Engineer: The target is exodeoxyribonuclease 7 small subunit from Chloroflexota: MMLEKSFDEIQNTITDLGFEEAYKLLGEVVASLEEGGLTLQGSVDLYKKGMVLTKHCNDLLNKVQIDIANIKDQFDAS

The starting design is an 81-residue minibinder: DRLKEIMKRSKEIIKLFEEATARGGDPRSREELTALFIQGASELEEIIRERRREIERQLKAALEEDAESAAERARRRRRAR

Predicted complex (target, then binder):
């Protein structure tokens, strides 16, 4: 399956993903787990990828939140 | 923070799974662990979706407040001196 190979490749470069790509892959992790047919070890490995994707999404959102604070400081300082 | 708690729980579940597998674990644990992974993954996705929406709302509010403040400051400068 092309998605499983893509996950392996993306696991190596997850920090390079934009928010939309990472969030889309997180949704695919959920869908794959719900579909079933995985070995237990396959489910664990997929879930671990979901956790890495979630952390990446959260880190990107944290950067945006910092940017919001900087925008407010810039305008107030002017 | 809700995400930090879910991530901690997720790590504990994975650790329990790895320990159970090393000891020749209980087959019933496999089905329960799979259900927990599905539920956990769904919660992770929902948390990120909710955070995204909240941050988008905060950005909109910040930009609107700044635009109002800038307009007010410009009017005061013109009138005051």
């Amino acid at each position: 399956m092309m998605l499983e190979k893509s996950f392996d490749e993306i696991q190596n470069t997850i920090t390079d993903l934009g928010f939309e790509e990472a969030y889309k892959l997180l949704g695919e992790v959920v869908a794959s787990l719900e579909e079933g047919g995985l070995t237990l070890q396959g489910s664990v490995d997929l879930y671990k990828k979901g956790m890495v994707l979630t952390k990446h999404c959260n880190d990107l959102l944290n950067k945006v939140q910092i940017d919001i604070a900087n925008i407010k400081d810039q305008f107030d300082a002017s | 923070d809700r995400l930090k708690e879910i991530m901690k729980r997720s790590k504990e579940i994975i650790k329990l799974f790895e320990e159970a597998t090393a000891r020749g674990g209980d087959p019933r644990s496999r089905e329960e662990l799979t259900a927990l992974f599905i539920q956990g993954a769904s919660e992770l996705e929902e948390i990120i979706r909710e955070r995204r929406r909240e941050i988008e709302r905060q950005l909109k509010a910040a930009l609107e407040e700044d635009a109002e403040s800038a307009a007010e400051r410009a009017r005061r400068r013109r009138r005051a001196r």

Analyst: All structures and binding effects here are computed rather than measured.

Engineer: The first trial makes A41G and I48R in the binder's second helix. A41 rests against target V30 and Y47, and I48 sits among target F19, Y23, T54, C57 and N58. I claim the variant and the starting design bind about equally. True or false?

Analyst: False; predicted binding is far worse, with no reliable bound structure. Arginine probably brings charge into a largely nonpolar patch, while glycine may loosen the helix. The starting design remains the running best.

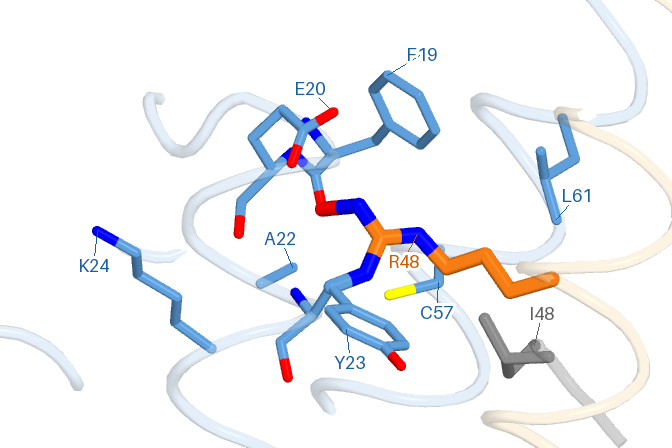
Binder I48R near target F19, Y23, C57 and L61, with the old side chain gray, the new one orange and target residues blue. Here and below, any dashes link polar atoms that lie close in one sampled model; only those that persist from model to model count as bonds in the text.

Engineer: Next come K11N in helix 1 and R49L in helix 2. K11 lies against target M51, and R49 grazes target Y23. Is this variant worse at binding than the running best?

Analyst: No, they're predicted to be comparable, and neither mutation is kept. N11 only brushes target M51, as L49 does Y23, so both positions seem peripheral.

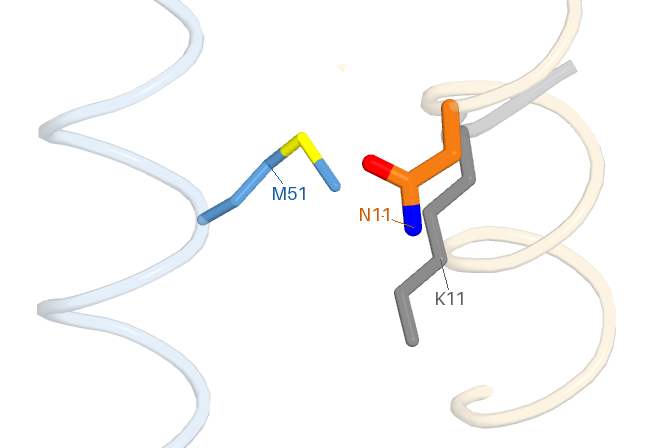
Binder K11N beside target M51.

Engineer: Take T34I and L44F in helix 2. T34 hardly reaches target L40, while L44 meets target Y47, M51 and T54. True or false: this variant binds less tightly than the running best.

Analyst: False; it is predicted to bind more tightly, and both mutations carry forward. I34 settles against target L40, and F44 adds target L26 and G50 to leucine's contacts, although binder E18 loses its salt bridge to target K48. The ring plausibly fills space beside the target's glycine, but either mutation could supply the gain.

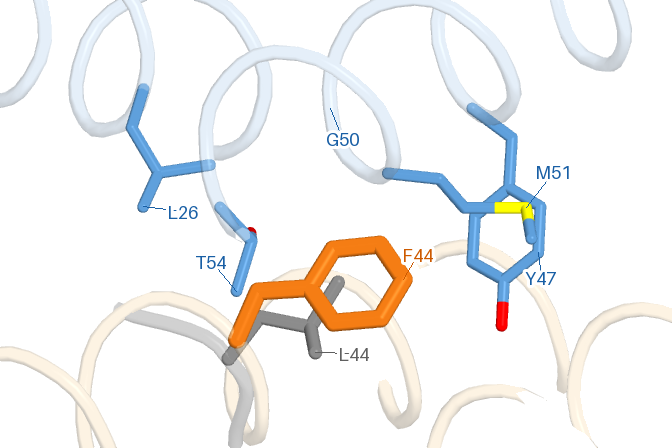
Binder L44F among target L26, Y47, G50, M51 and T54.

Engineer: In helix 2, F37W replaces a ring touching target L33, S43, V44 and Y47, and E45P replaces a glutamate touching target Y23, L26 and V30. Would dropping this pair mean missing a better binder?

Analyst: No, drop it; computed binding declines steeply. W37 loses target L33, P45 loses target L26, and binder L33 and I34 leave target L40, though binder E65 gains a salt bridge to target K72. Proline may distort the helix, and tryptophan may be too bulky.

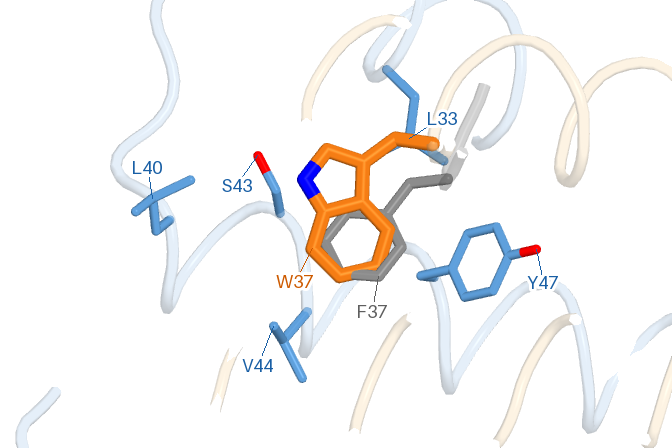
Binder F37W with target L33, L40, S43, V44 and Y47.

Engineer: Consider I38T and R51K, also in helix 2. I38 contacts target L33 and E34, and R51 hydrogen-bonds to target N58, N62 and Q65. Does the variant retain, exceed or fall short of the running best's binding?

Analyst: It falls short in the prediction. T38 keeps both neighbors, while K51 touches target L61 but bonds only to N62. Lysine probably cannot span several amides as arginine's branched tip does, and threonine offers less nonpolar surface.

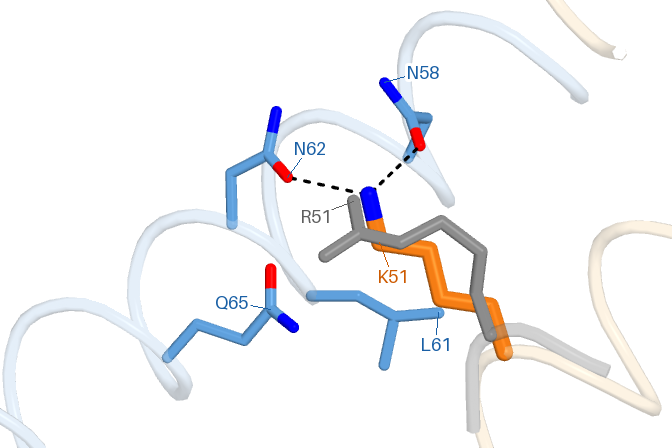
Binder R51K facing target N58, L61, N62 and Q65.

Engineer: I38V and R51F change the same two residues, starting from the same contacts. In your opinion, does affinity go up or down?

Analyst: Far down, as modelled. V38 still meets target L33 and E34. F51 lies against target N58, L61, N62 and Q65 without hydrogen bonds, and binder E45 loses target L26 and V30. Covering polar amides with a nonpolar ring is a likely cost, though valine may contribute.

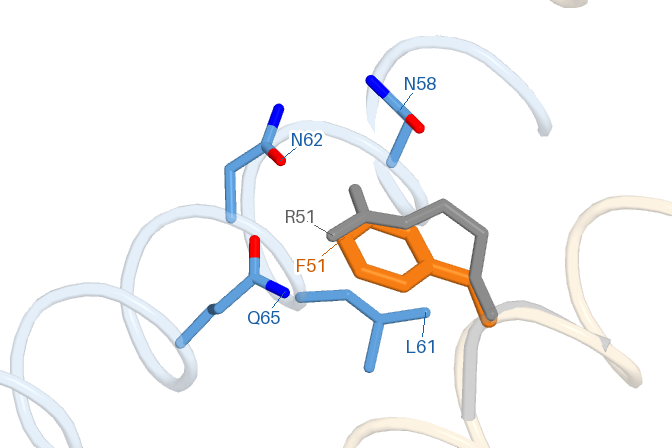
Binder R51F beside target N58, L61, N62 and Q65.

Engineer: Now R51V comes with A62G. R51 has those hydrogen bonds, and A62, farther along helix 2, skims target K72. My claim is that binding about equals the running best's. True or false?

Analyst: False; it is expected to be much weaker, and no dependable complex emerges. Valine's side chain cannot supply those bonds, and both replacements may weaken the helix.

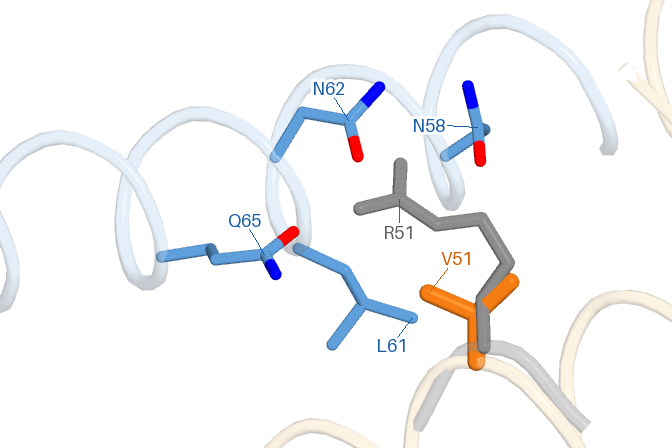
Binder R51V near target N58, L61, N62 and Q65.

Engineer: This trial pairs S10V in helix 1 with S42Y in helix 2. S10 touches target Y47 and M51, hydrogen-bonding to the tyrosine, while S42 just reaches target V30 and E34. Is the variant worse at binding than the running best?

Analyst: No, it's predicted to be better and becomes the running best. V10 keeps both neighbors without the hydrogen bond. Y42 lies across target V30 and E34 and hydrogen-bonds to the glutamate, while binder E45 loses target Y23. Extra nonpolar surface may help at both sites, but their contributions cannot be separated.

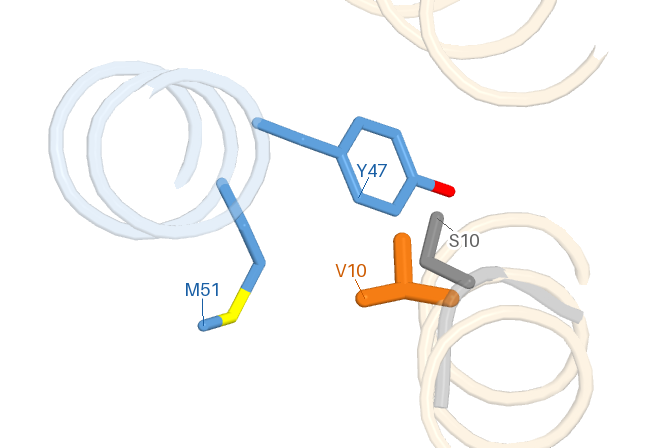
Binder S10V against target Y47 and M51.

Engineer: Next are F44H and E65M. F44 sits among target L26, Y47, G50, M51 and T54, and E65 in helix 2 grazes target K72. True or false: the variant binds less tightly than the running best.

Analyst: True, far less tightly by prediction, with no trustworthy placement on the target. Histidine may be too polar for that mostly hydrophobic pocket, although E65M could also matter.

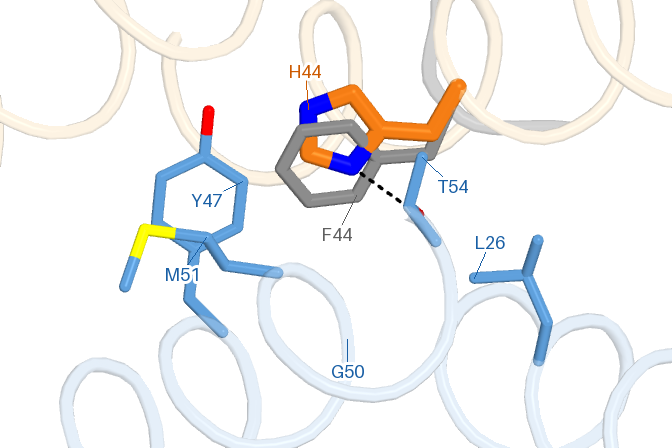
Binder F44H with target L26, Y47, G50, M51 and T54.

Engineer: A41M and E45R alter two binder residues that both rest on target V30. If I leave this pair out, do I miss a better binder?

Analyst: No, predicted binding falls sharply. M41 reaches target L26, V30, Y47 and G50, and R45 reaches target Y23, L26, G27 and V30. However, binder M7, I13 and L33 lose target T54, Y47 and L40, respectively. The longer side chains may wedge the surfaces apart.

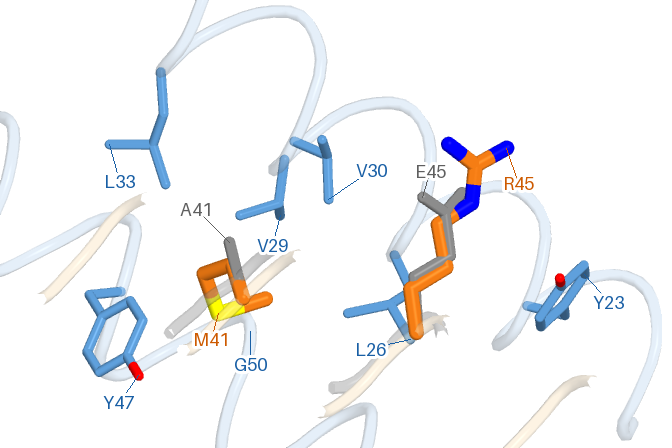
Binder A41M and E45R near target Y23, L26, V30, Y47 and G50.

Engineer: Take R51E and R52L. R51 bonds to the three target amides and touches target L61, while R52 contacts target F19 and forms a salt bridge with target E20. Determine whether binding matches, exceeds or falls short of the running best's.

Analyst: It is computed to fall far short, and the bound arrangement is uncertain. Removing both arginines probably sacrifices the hydrogen-bond network and the salt bridge together.

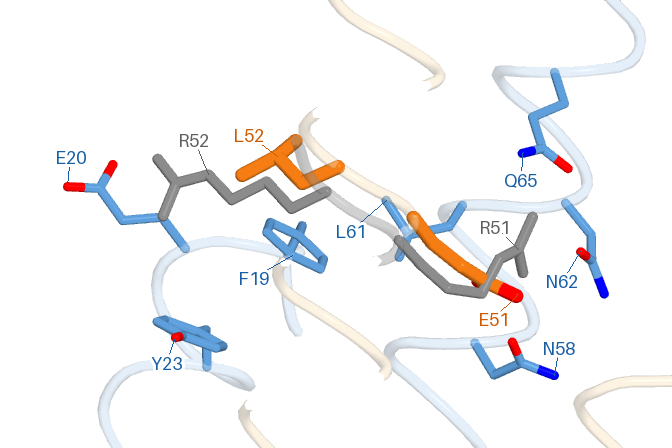
Binder R51E and R52L with target F19, E20, N58, N62 and Q65.

Engineer: What about I14H with I38T? I14 in helix 1 leans on target Y47 and K48, and I38 on target L33 and E34. I'd welcome your view on which way affinity moves.

Analyst: A long way down, in a prediction that yields no credible complex. Both mutations make a hydrophobic contact more polar, which may make burial less favorable.

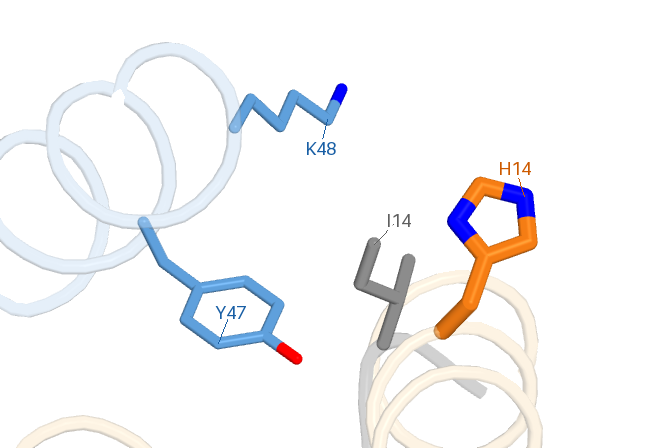
Binder I14H beside target Y47 and K48.

Engineer: Now I38G joins E65M. I38 meets target L33 and E34, and E65 brushes target K72. Claim: this variant and the running best bind about equally. True or false?

Analyst: False; modelled binding is far worse, with no reliable contacts to read. Glycine removes the side chain and may destabilize the helix, though its effect isn't isolated from E65M.

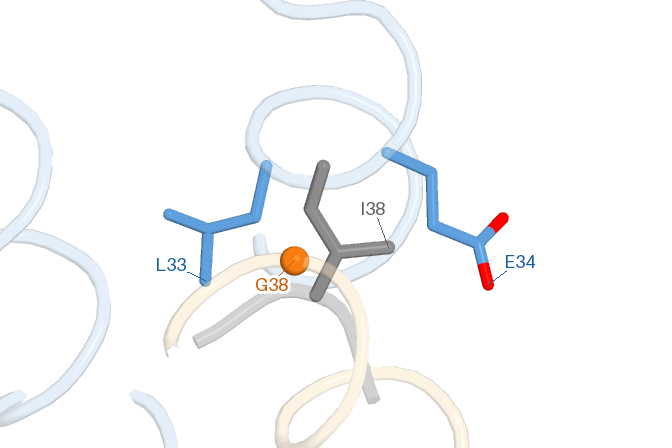
Binder I38G near target L33 and E34.

Engineer: R30Q and L59I lie far apart on helix 2, where R30 contacts target L40 and L59 contacts target I68. Does this variant bind worse than the running best?

Analyst: No, the predictions are comparable, and the running best stays. Each new residue keeps its partner, although binder R51 loses target L61 and binder A62 loses target K72. These outlying positions seem to tolerate modest changes.

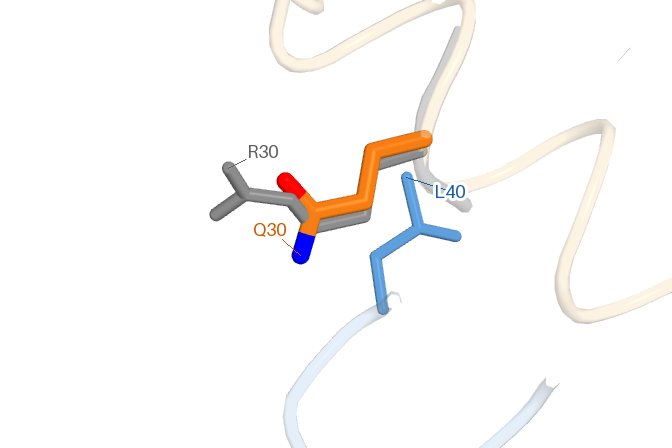
Binder R30Q beside target L40.

Engineer: Consider F44Y and I55S. F44 occupies the pocket around target G50, and I55 in helix 2 touches target L61, V64 and Q65. True or false: binding is weaker than in the running best.

Analyst: True, it is predicted to be much weaker, without a convincing bound structure. Tyrosine may bury an unpartnered hydroxyl, and serine probably gives up hydrophobic contact. Either could explain it.

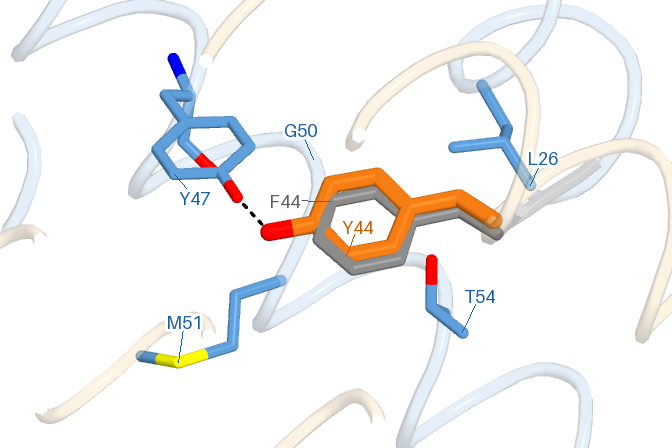
Binder F44Y among target L26, Y47, G50, M51 and T54.

Engineer: F44V changes that same pocket residue, and L59M changes the leucine against target I68. Would skipping this variant cost me a better binder?

Analyst: No, expected binding drops heavily, and the binder cannot be placed with confidence. Valine is probably too short for the pocket. L59M looks milder, but has no trial of its own.

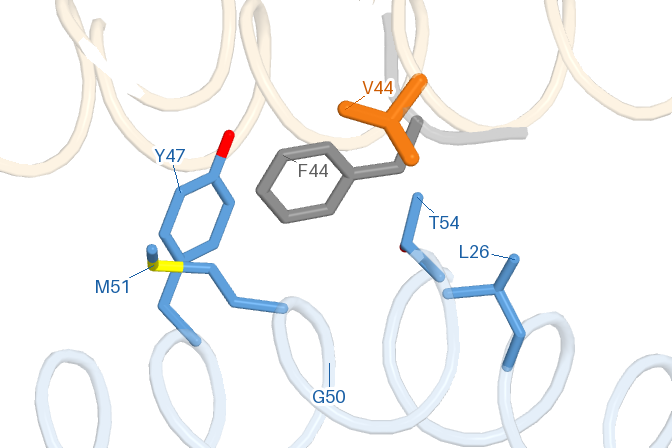
Binder F44V near target L26, Y47, G50, M51 and T54.

Engineer: Next are F17V and F37L. F17 in helix 1 covers target L40, Q41 and V44, and F37 meets target L33, S43, V44 and Y47. Does the variant retain, exceed or fall short of the running best's binding?

Analyst: It falls far short, as computed. V17 loses target Q41 and L37 loses target L33, though binder E18 regains its salt bridge to target K48. The smaller side chains likely underfill this hydrophobic patch.

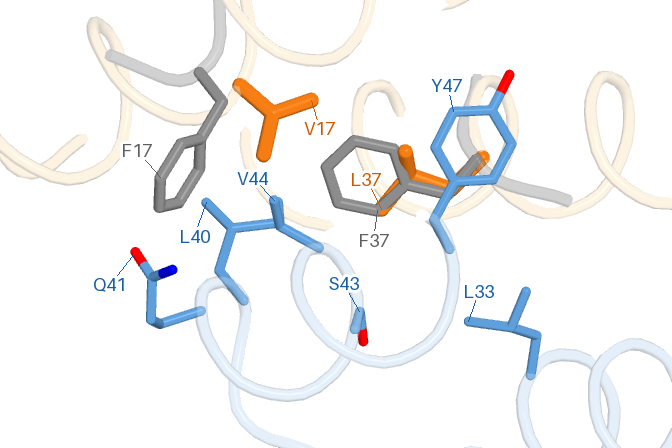
Binder F37L and F17V with target L33, L40, Q41, S43, V44 and Y47.

Engineer: F44M and R51K replace the ring in the pocket by target G50 and the arginine bonded to target N58, N62 and Q65. Do you think they push affinity up or down?

Analyst: Down, according to the prediction. M44 keeps the pocket contacts except target L26, and K51 bonds to target N58 and N62 but not Q65. Helix 1 gains contacts with target M51 and K48, but these apparently don't make up for the lost reach.

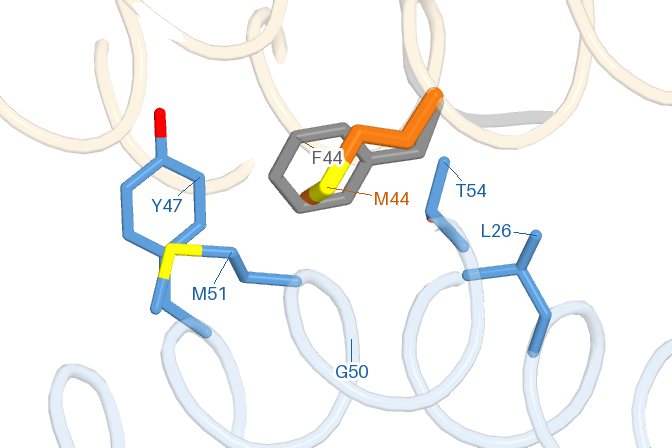
Binder F44M among target L26, Y47, G50, M51 and T54.

Engineer: Take I14L with F17V. I14 touches target Y47 and K48, and F17 touches target L40, Q41 and V44. I claim this variant binds about as well as the running best. True or false?

Analyst: False; predicted binding is far worse. L14 keeps both partners, but V17 holds only target V44. Both variants containing F17V fare badly, which suggests the ring matters, although neither isolates it.

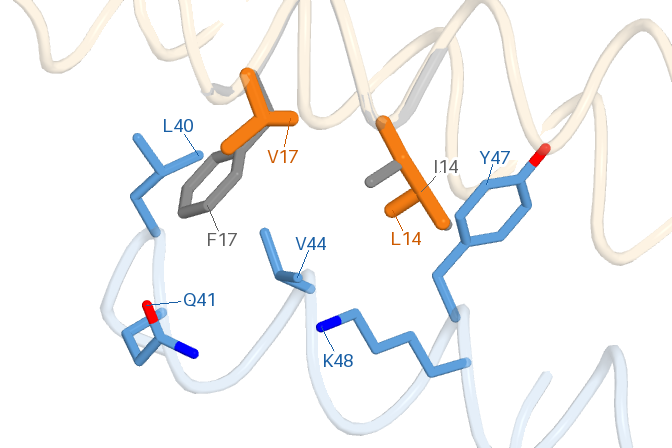
Binder I14L and F17V near target L40, Q41, V44, Y47 and K48.

Engineer: Which design is best overall?

Analyst: The one carrying S10V, T34I, S42Y and L44F. It is predicted to bind far better than the start, with a confidently modelled interface: DRLKEIMKRVKEIIKLFEEATARGGDPRSREELIALFIQGAYEFEEIIRERRREIERQLKAALEEDAESAAERARRRRRAR

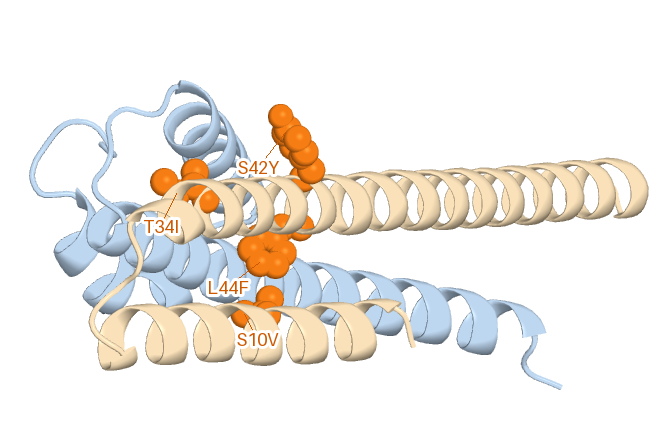
The whole final complex, with the target pale blue, the binder pale orange and side chains that differ from the start as orange spheres.

Engineer: What does this target want from a binder?

Analyst: The predictions favor a closely fitted hydrophobic face on two helices, though paired mutations make each position's role an inference. At its center, binder F44 fills the pocket by target L26 and G50, while binder F17 and F37 cover the patch around target V44. Aliphatic side chains suit binder positions 10, 14, 38, 48 and 55, with a small alanine at 41.

The favored polar contacts join binder R51 to target N58, N62 and Q65, binder R52 to target E20, and binder Y42 to target E34. Binder positions 11, 30, 49 and 59 appear more forgiving.

The predictions argue against shrinking the three phenylalanines, making the hydrophobic contacts polar, replacing R51, enlarging positions 41 and 45 together, or putting glycine or proline into the contacting stretch of helix 2.